Side-chain requirements of a minibinder against a bacterial SMI1/KNR4 family protein

The target was a bacterial protein of the SMI1/KNR4 family. The site considered here was built mainly of strands and loops, and presented a mixture of hydrophobic, polar and acidic side chains.

The target sequence, possibly one domain of the full protein, was: MAQMSETIKGLDSLDSLLDTLRMLKKFQDDLYCNPPATEAQINQLLNVWGSIPPGSLPRDYLDLLRYANGIQINNVILNSIDELLHCSLEQDDFLQLGHEGNLDSIVFHLPSAEYRVVNFFDLRETFESFGYLKDLIAYLLREQGIMS

The starting design, a helical minibinder of 71 residues, was: SLSVRERAKLLMVIKDATVEAFEEYGADEEDELMDVVVRLLRERGYKVDEDVSDAVLAVVEYMLRYVARRQ

All structures, and all verdicts on binding, came from computation rather than measurement. Each mutant was made from the best design so far, termed the baseline, and compared with it. Mutations were always in the binder.

The mutation L2->R, in a loop at the binder's N terminus, left predicted binding essentially unchanged. Neither the starting design nor the mutant could be placed reliably on the target, so there were no contacts to compare. The starting design remained the baseline.

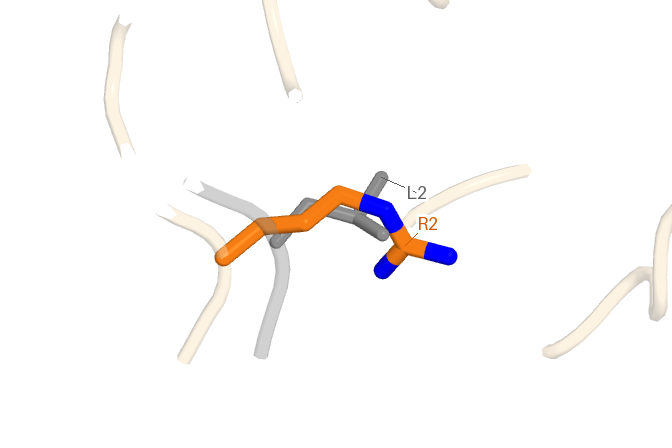
L2->R, with no target residue near enough to draw; close-ups show the old side chain in gray, the new in orange and target residues in blue. The close-ups each come from a single predicted structure, whose polar contacts are dashed; the discussion ignores those that don't recur across predictions.

R5->E, in helix 1, gave a predicted loss and was discarded. It replaced a positive charge with a negative one, but with the binding mode still uncertain, no particular contact could account for the result.

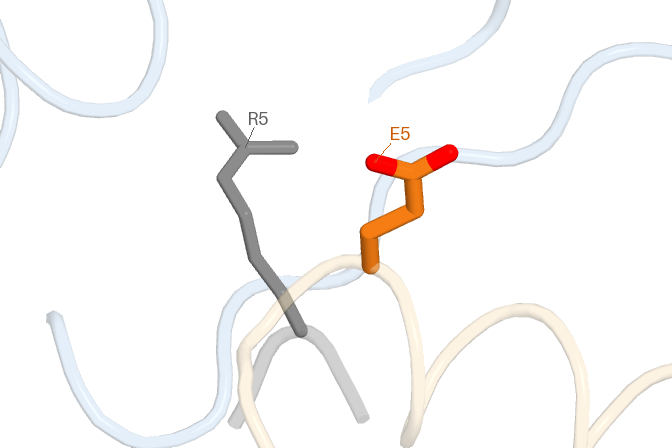
R5->E, with the old binder superposed on the new pose and no target residue within drawing range.

The double mutant Y62->F and M63->I, in helix 3, was a poorer predicted binder and was not kept. It removed a hydroxyl and exchanged a flexible side chain for a branched one. The pose remained unresolved, and the two effects could not be separated.

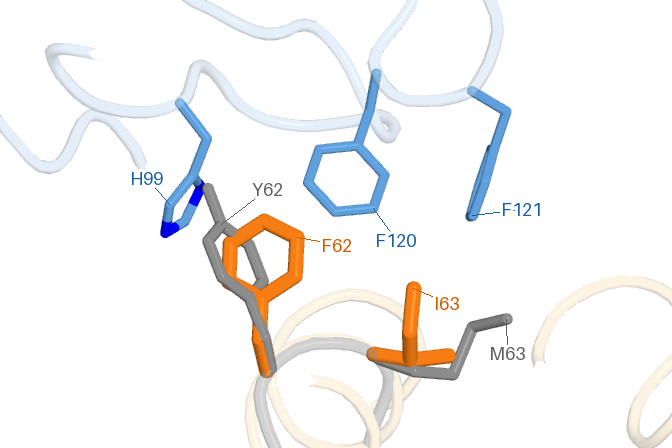
Y62->F and M63->I near target H99, F120 and F121, with the old binder superposed on the new pose.

A8->S, in helix 1, produced a large predicted gain and became the baseline. The binder now adopted a credible pose, although the serine only grazed target N79. A small hydroxyl-bearing side chain may suit this partly polar surface, but so slight a contact did not explain the size of the gain.

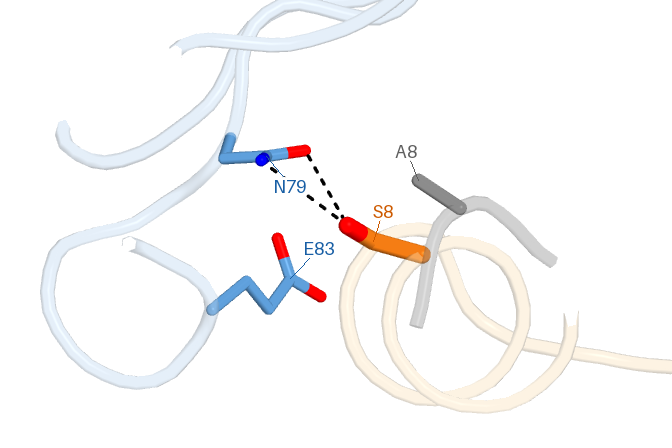
A8->S near target N79 and E83, with the old binder superposed on the new pose.

Together, L11->I and Y66->W made a better predicted binder, and both were carried forward. Binder L11 had rested against target H99 and L103, whereas I11 met L103 and F120. The tryptophan kept the tyrosine's partners, target N119, F121 and D122, and binder Y62 gained packing against target D104. The larger ring may have covered the target loop more fully, though this mutant alone could not apportion the credit.

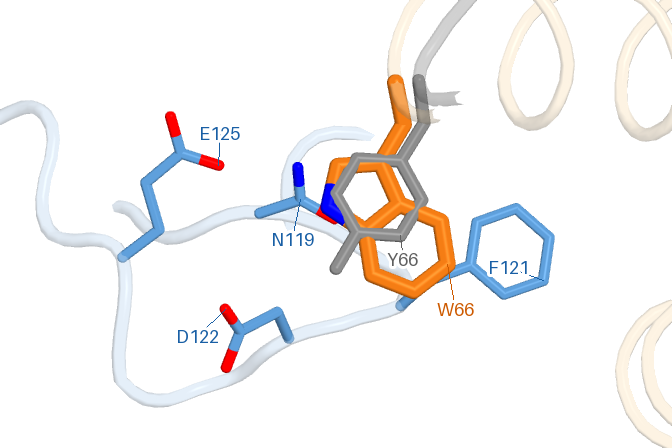
Y66->W beside target N119, F121, D122 and E125.

Combining M12->G with R69->A caused a large predicted loss, and the baseline stood. Binder M12 had packed against target F120, and binder R69 had formed a salt bridge with target E125; neither replacement held a lasting contact. Binder Y62 also lost packing against target N102 and D104, although binder V4 gained target N75. Either truncation could have been responsible, and glycine may additionally have destabilized helix 1.

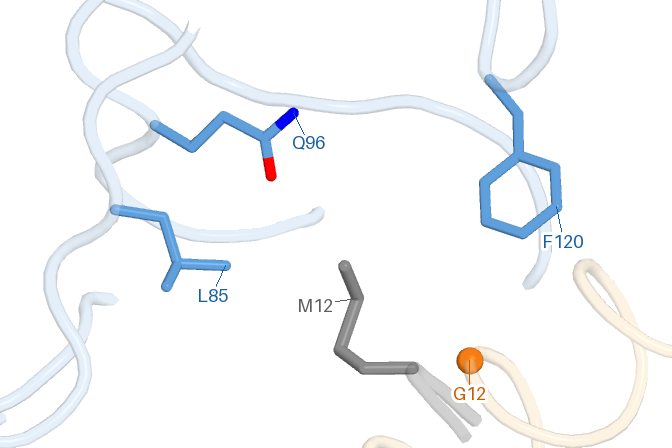
M12->G beside target L85, Q96 and F120.

Y62->F, on its own, made a far poorer predicted binder and was rejected. The tyrosine had lain among target N102, L103, D104, N119, F120 and F121, hydrogen bonding to D104 and the backbone of F120. With phenylalanine, the binder could no longer be placed reliably. Since the residues differ only by a hydroxyl, those hydrogen bonds probably anchored the ring.

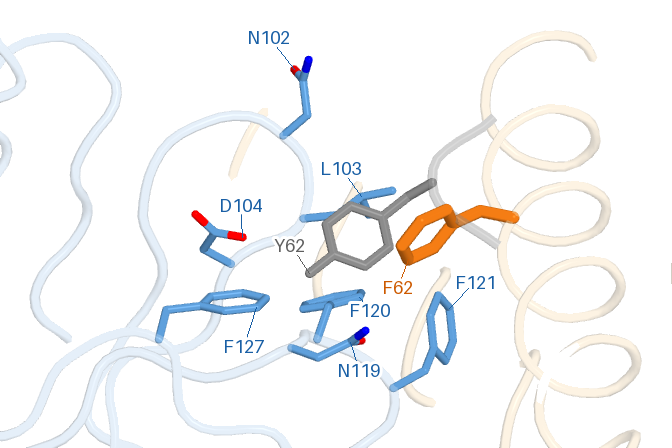
Y62->F among target N102, L103, D104, N119, F120, F121 and F127.

A large predicted loss followed K15->W, in helix 1, and lysine was retained. It had packed along target F120 and F121 and donated a hydrogen bond to the F120 backbone, whereas the mutant had no dependable pose. Lysine offers a slender hydrocarbon stem with a polar tip, which a rigid, bulky indole presumably could not imitate.

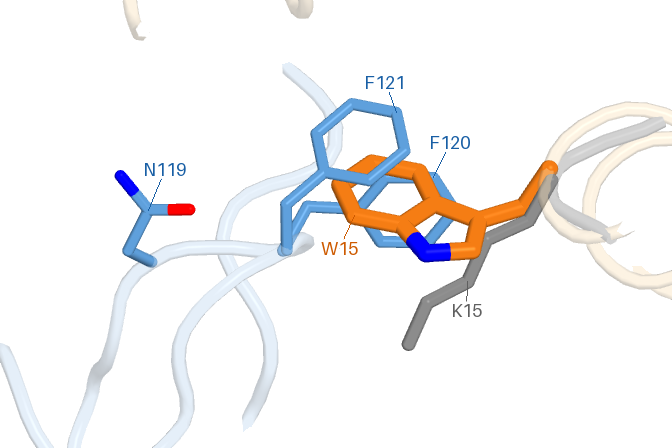
K15->W near target N119, F120 and F121, with the mutant superposed on the earlier pose.

The mutant carrying M12->A and M63->Y was a much poorer predicted binder and was set aside. Alanine gave up the methionine's contact with target F120, while position 63 still touched target F121. Binder V59 lost target F120 and binder Y62 lost its packing on target D104, though binder V4 gained target N75. Both mutants that shortened M12 thus fared badly, suggesting that F120 needed covering, but neither isolated that position.

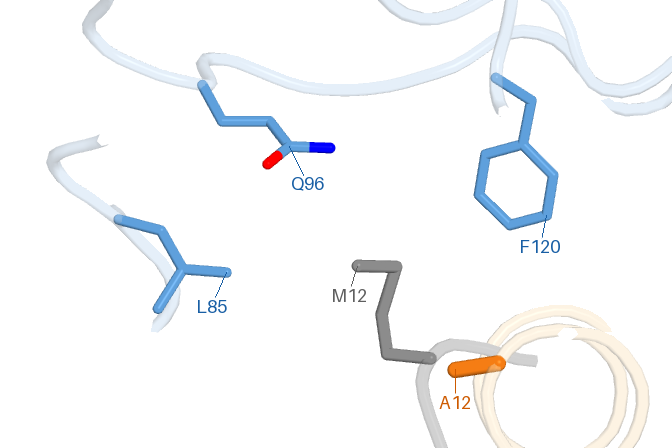
M12->A beside target L85, Q96 and F120.

W66->Q made no appreciable difference to predicted binding, so tryptophan stayed. Of target N119, F121 and D122, glutamine retained only N119, and packing of binder V59 on target F120 and binder Y62 on target N119 lapsed. Binder R70, however, formed new salt bridges with target D122 and E125, which may have offset the lost packing.

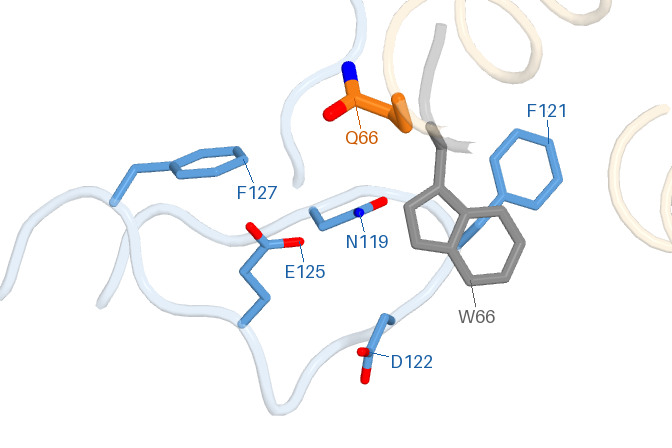
W66->Q beside target N119, F121, D122, E125 and F127.

With A17->L, in helix 1, came a predicted gain, and this mutant became the baseline. Neither residue made persistent contact with the target, and the only addition was binder V4 against target N75, also seen in unsuccessful mutants. The contacts therefore did not explain the gain; leucine may have improved packing within the binder itself.

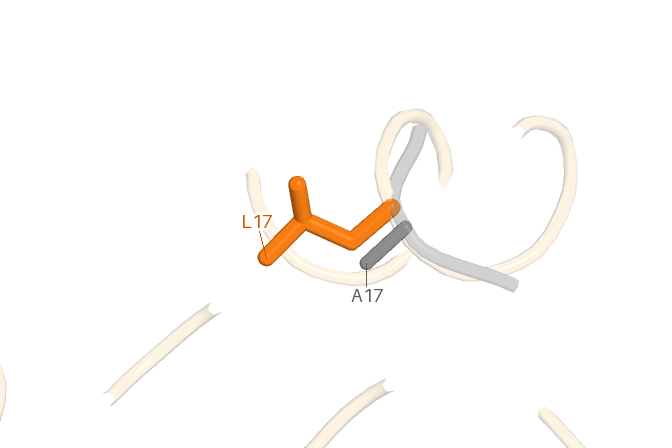
A17->L, with no target residue close enough to be shown.

W66->N brought a large predicted loss and was not adopted. Where tryptophan had covered target N119, F121 and D122, asparagine merely brushed N119. Binder Y62 lost target N119, and binder R69 lost its salt bridge to target E125. Unlike glutamine, asparagine brought no compensating salt bridges; its shorter reach and lower helix propensity might explain the difference.

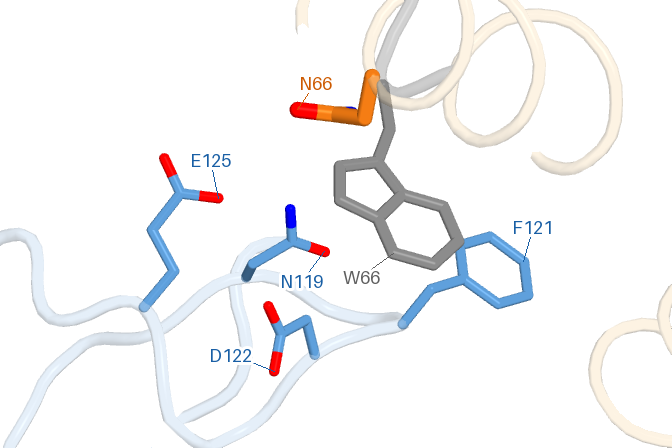
W66->N beside target N119, F121, D122 and E125.

The R5->L mutant was a poorer predicted binder, leaving the baseline in place. Arginine had hydrogen bonded to the backbone of target I71 and L78, packed against I77 and formed a salt bridge with E83. Leucine made only glancing contact with target E83, consistent with a position that called for a long, polar side chain.

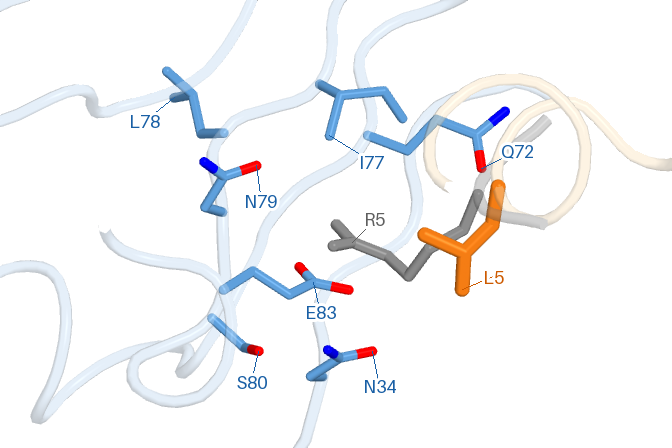
R5->L among target N34, Q72, I77, L78, N79, S80 and E83.

Predicted binding was about the same after V19->E, which was not carried forward. Glutamate lay against target F121 as valine had, although binder K15 lost its hydrogen bond to the target F120 backbone. Position 19 appeared tolerant, perhaps because glutamate could pack through its methylene groups while keeping its charge in solvent.

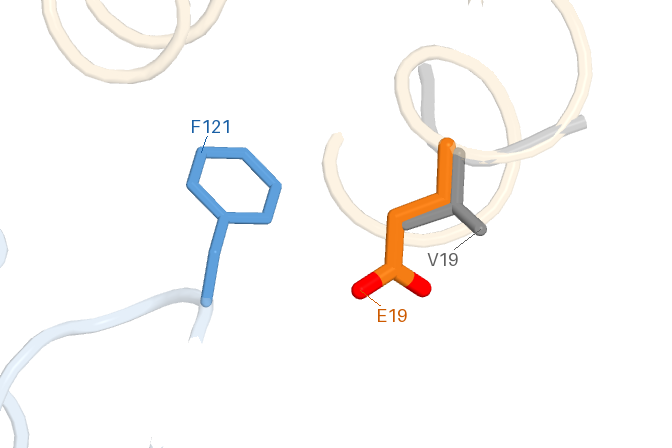
V19->E beside target F121.

K15->F resulted in a large predicted loss and was dropped. The lysine's contacts with target F120 and F121 gave way to an uncertain pose, as with tryptophan. Because V19->E had shed the lysine's hydrogen bond without evident cost, aromatic bulk or the missing charge seemed a likelier cause than loss of that bond alone.

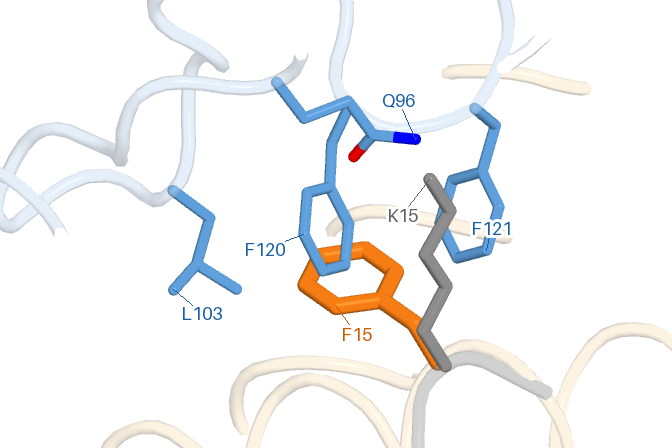
K15->F near target Q96, L103, F120 and F121, with the mutant superposed on the earlier pose.

The reversion I11->L was roughly neutral for predicted binding, and isoleucine was kept. Leucine still touched target L103 but not F120, and binder V4 lost target N75. Either isomer apparently served, which pointed to Y66->W as the likelier source of the earlier joint gain.

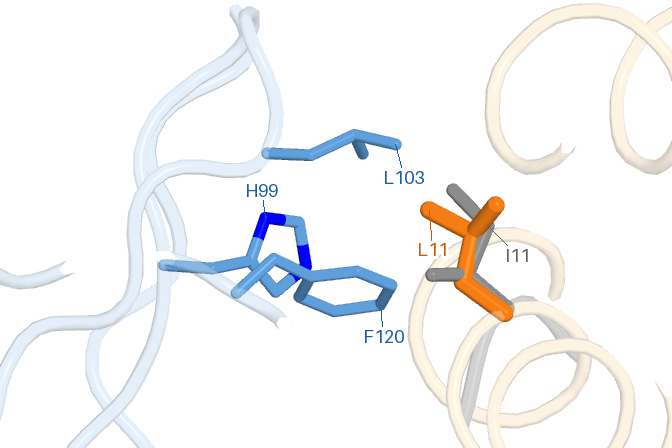
I11->L beside target H99, L103 and F120.

R5->H led to a predicted loss, so arginine remained. Histidine hydrogen bonded to target N34 and E83 and packed against E83, but lacked the arginine's salt bridge and its bonds to the target I71 and L78 backbone. Binder S8 also lost its hydrogen bond and packing with target H99, and binder V4 lost target N75. Polarity alone seemed no substitute for arginine's reach and charge.

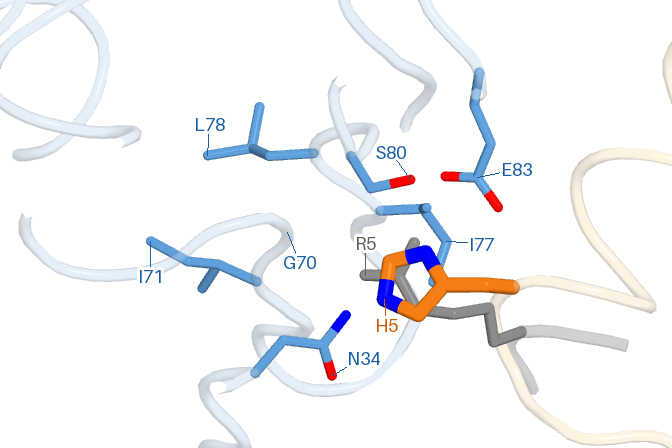
R5->H among target N34, G70, I71, I77, L78, S80 and E83.

The paired reversions S8->A and W66->Y yielded a far poorer predicted binder and were discarded. In the baseline, the serine packed against target I77 and H99 and hydrogen bonded to H99; alanine scarcely reached either. Tyrosine kept target N119, F121 and D122, while binder V4 lost target N75. The missing serine hydroxyl was a plausible cause, given the earlier effect of A8->S alone, but the smaller ring may have contributed.

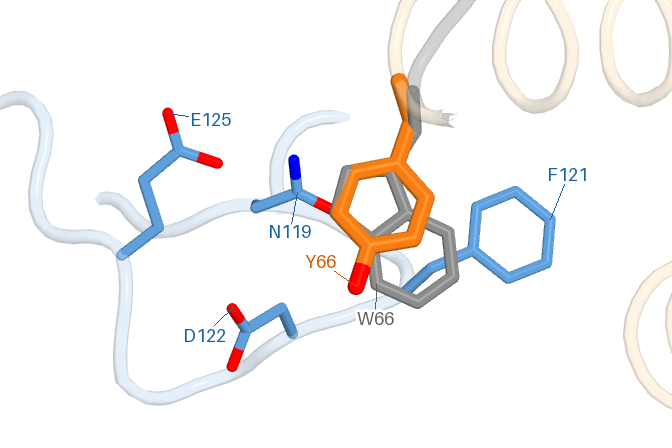
W66->Y beside target N119, F121, D122 and E125.

Introducing R5->T with S8->L gave a large predicted loss, and neither was kept. Threonine packed against and hydrogen bonded to target E83, without the arginine's salt bridge or backbone bonds. Leucine also lay against target E83, abandoning I77 and H99. Binder V4 lost target Q72 and N75, and binder K9 its packing on target E83, while binder M12 gained target L85. Helix 1 had probably shifted, though neither mutation could be singled out.

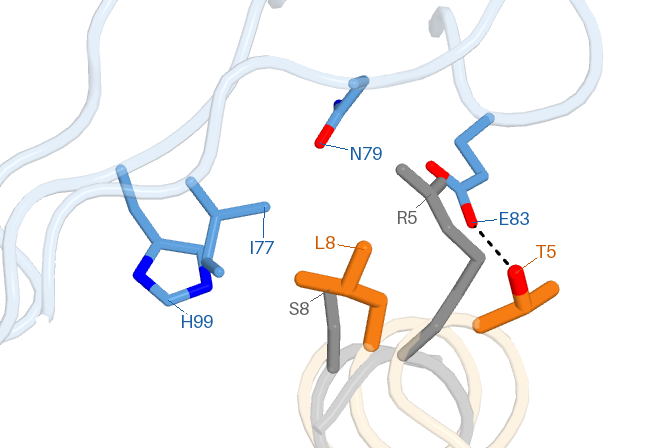
R5->T and S8->L near target I77, N79, E83 and H99, with the old binder superposed on the new pose.

The best design overall carried A8->S, L11->I, A17->L and Y66->W. It was a far better predicted binder than the starting design, and its interface was modelled with confidence.

Its sequence was: SLSVRERSKLIMVIKDLTVEAFEEYGADEEDELMDVVVRLLRERGYKVDEDVSDAVLAVVEYMLRWVARRQ

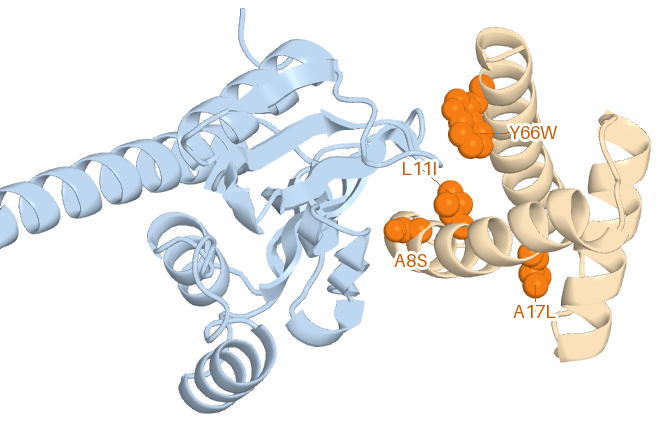
The whole final complex, with the target in pale blue, the binder in pale orange and side chains that differ from the start as orange spheres.

Taken together, the predictions favored a binder whose helices 1 and 3 surrounded target F120 and F121, with specific polar contacts holding that packing in place. On helix 1, they favored arginine at position 5, reaching target E83 and the I71 and L78 backbone, and a small hydrogen-bonding serine at 8, against target H99. Isoleucine or leucine suited position 11, a slender lysine suited 15, and methionine probably helped at 12. Position 19 accepted valine or glutamate, and leucine was preferred to alanine at 17, away from the interface.

On helix 3, the predictions favored tyrosine at 62, hydrogen bonded to target D104 and the F120 backbone, and tryptophan at 66, with glutamine a comparable alternative. Binder V59 and M63 added hydrophobic packing, and binder R69 and R70 paired with target E125, though none was tested alone. The predictions argued against removing the hydroxyl at 8 or 62, replacing arginine at 5 with a shorter residue, placing an aromatic ring at 15 or asparagine at 66, and, less certainly, truncating position 12.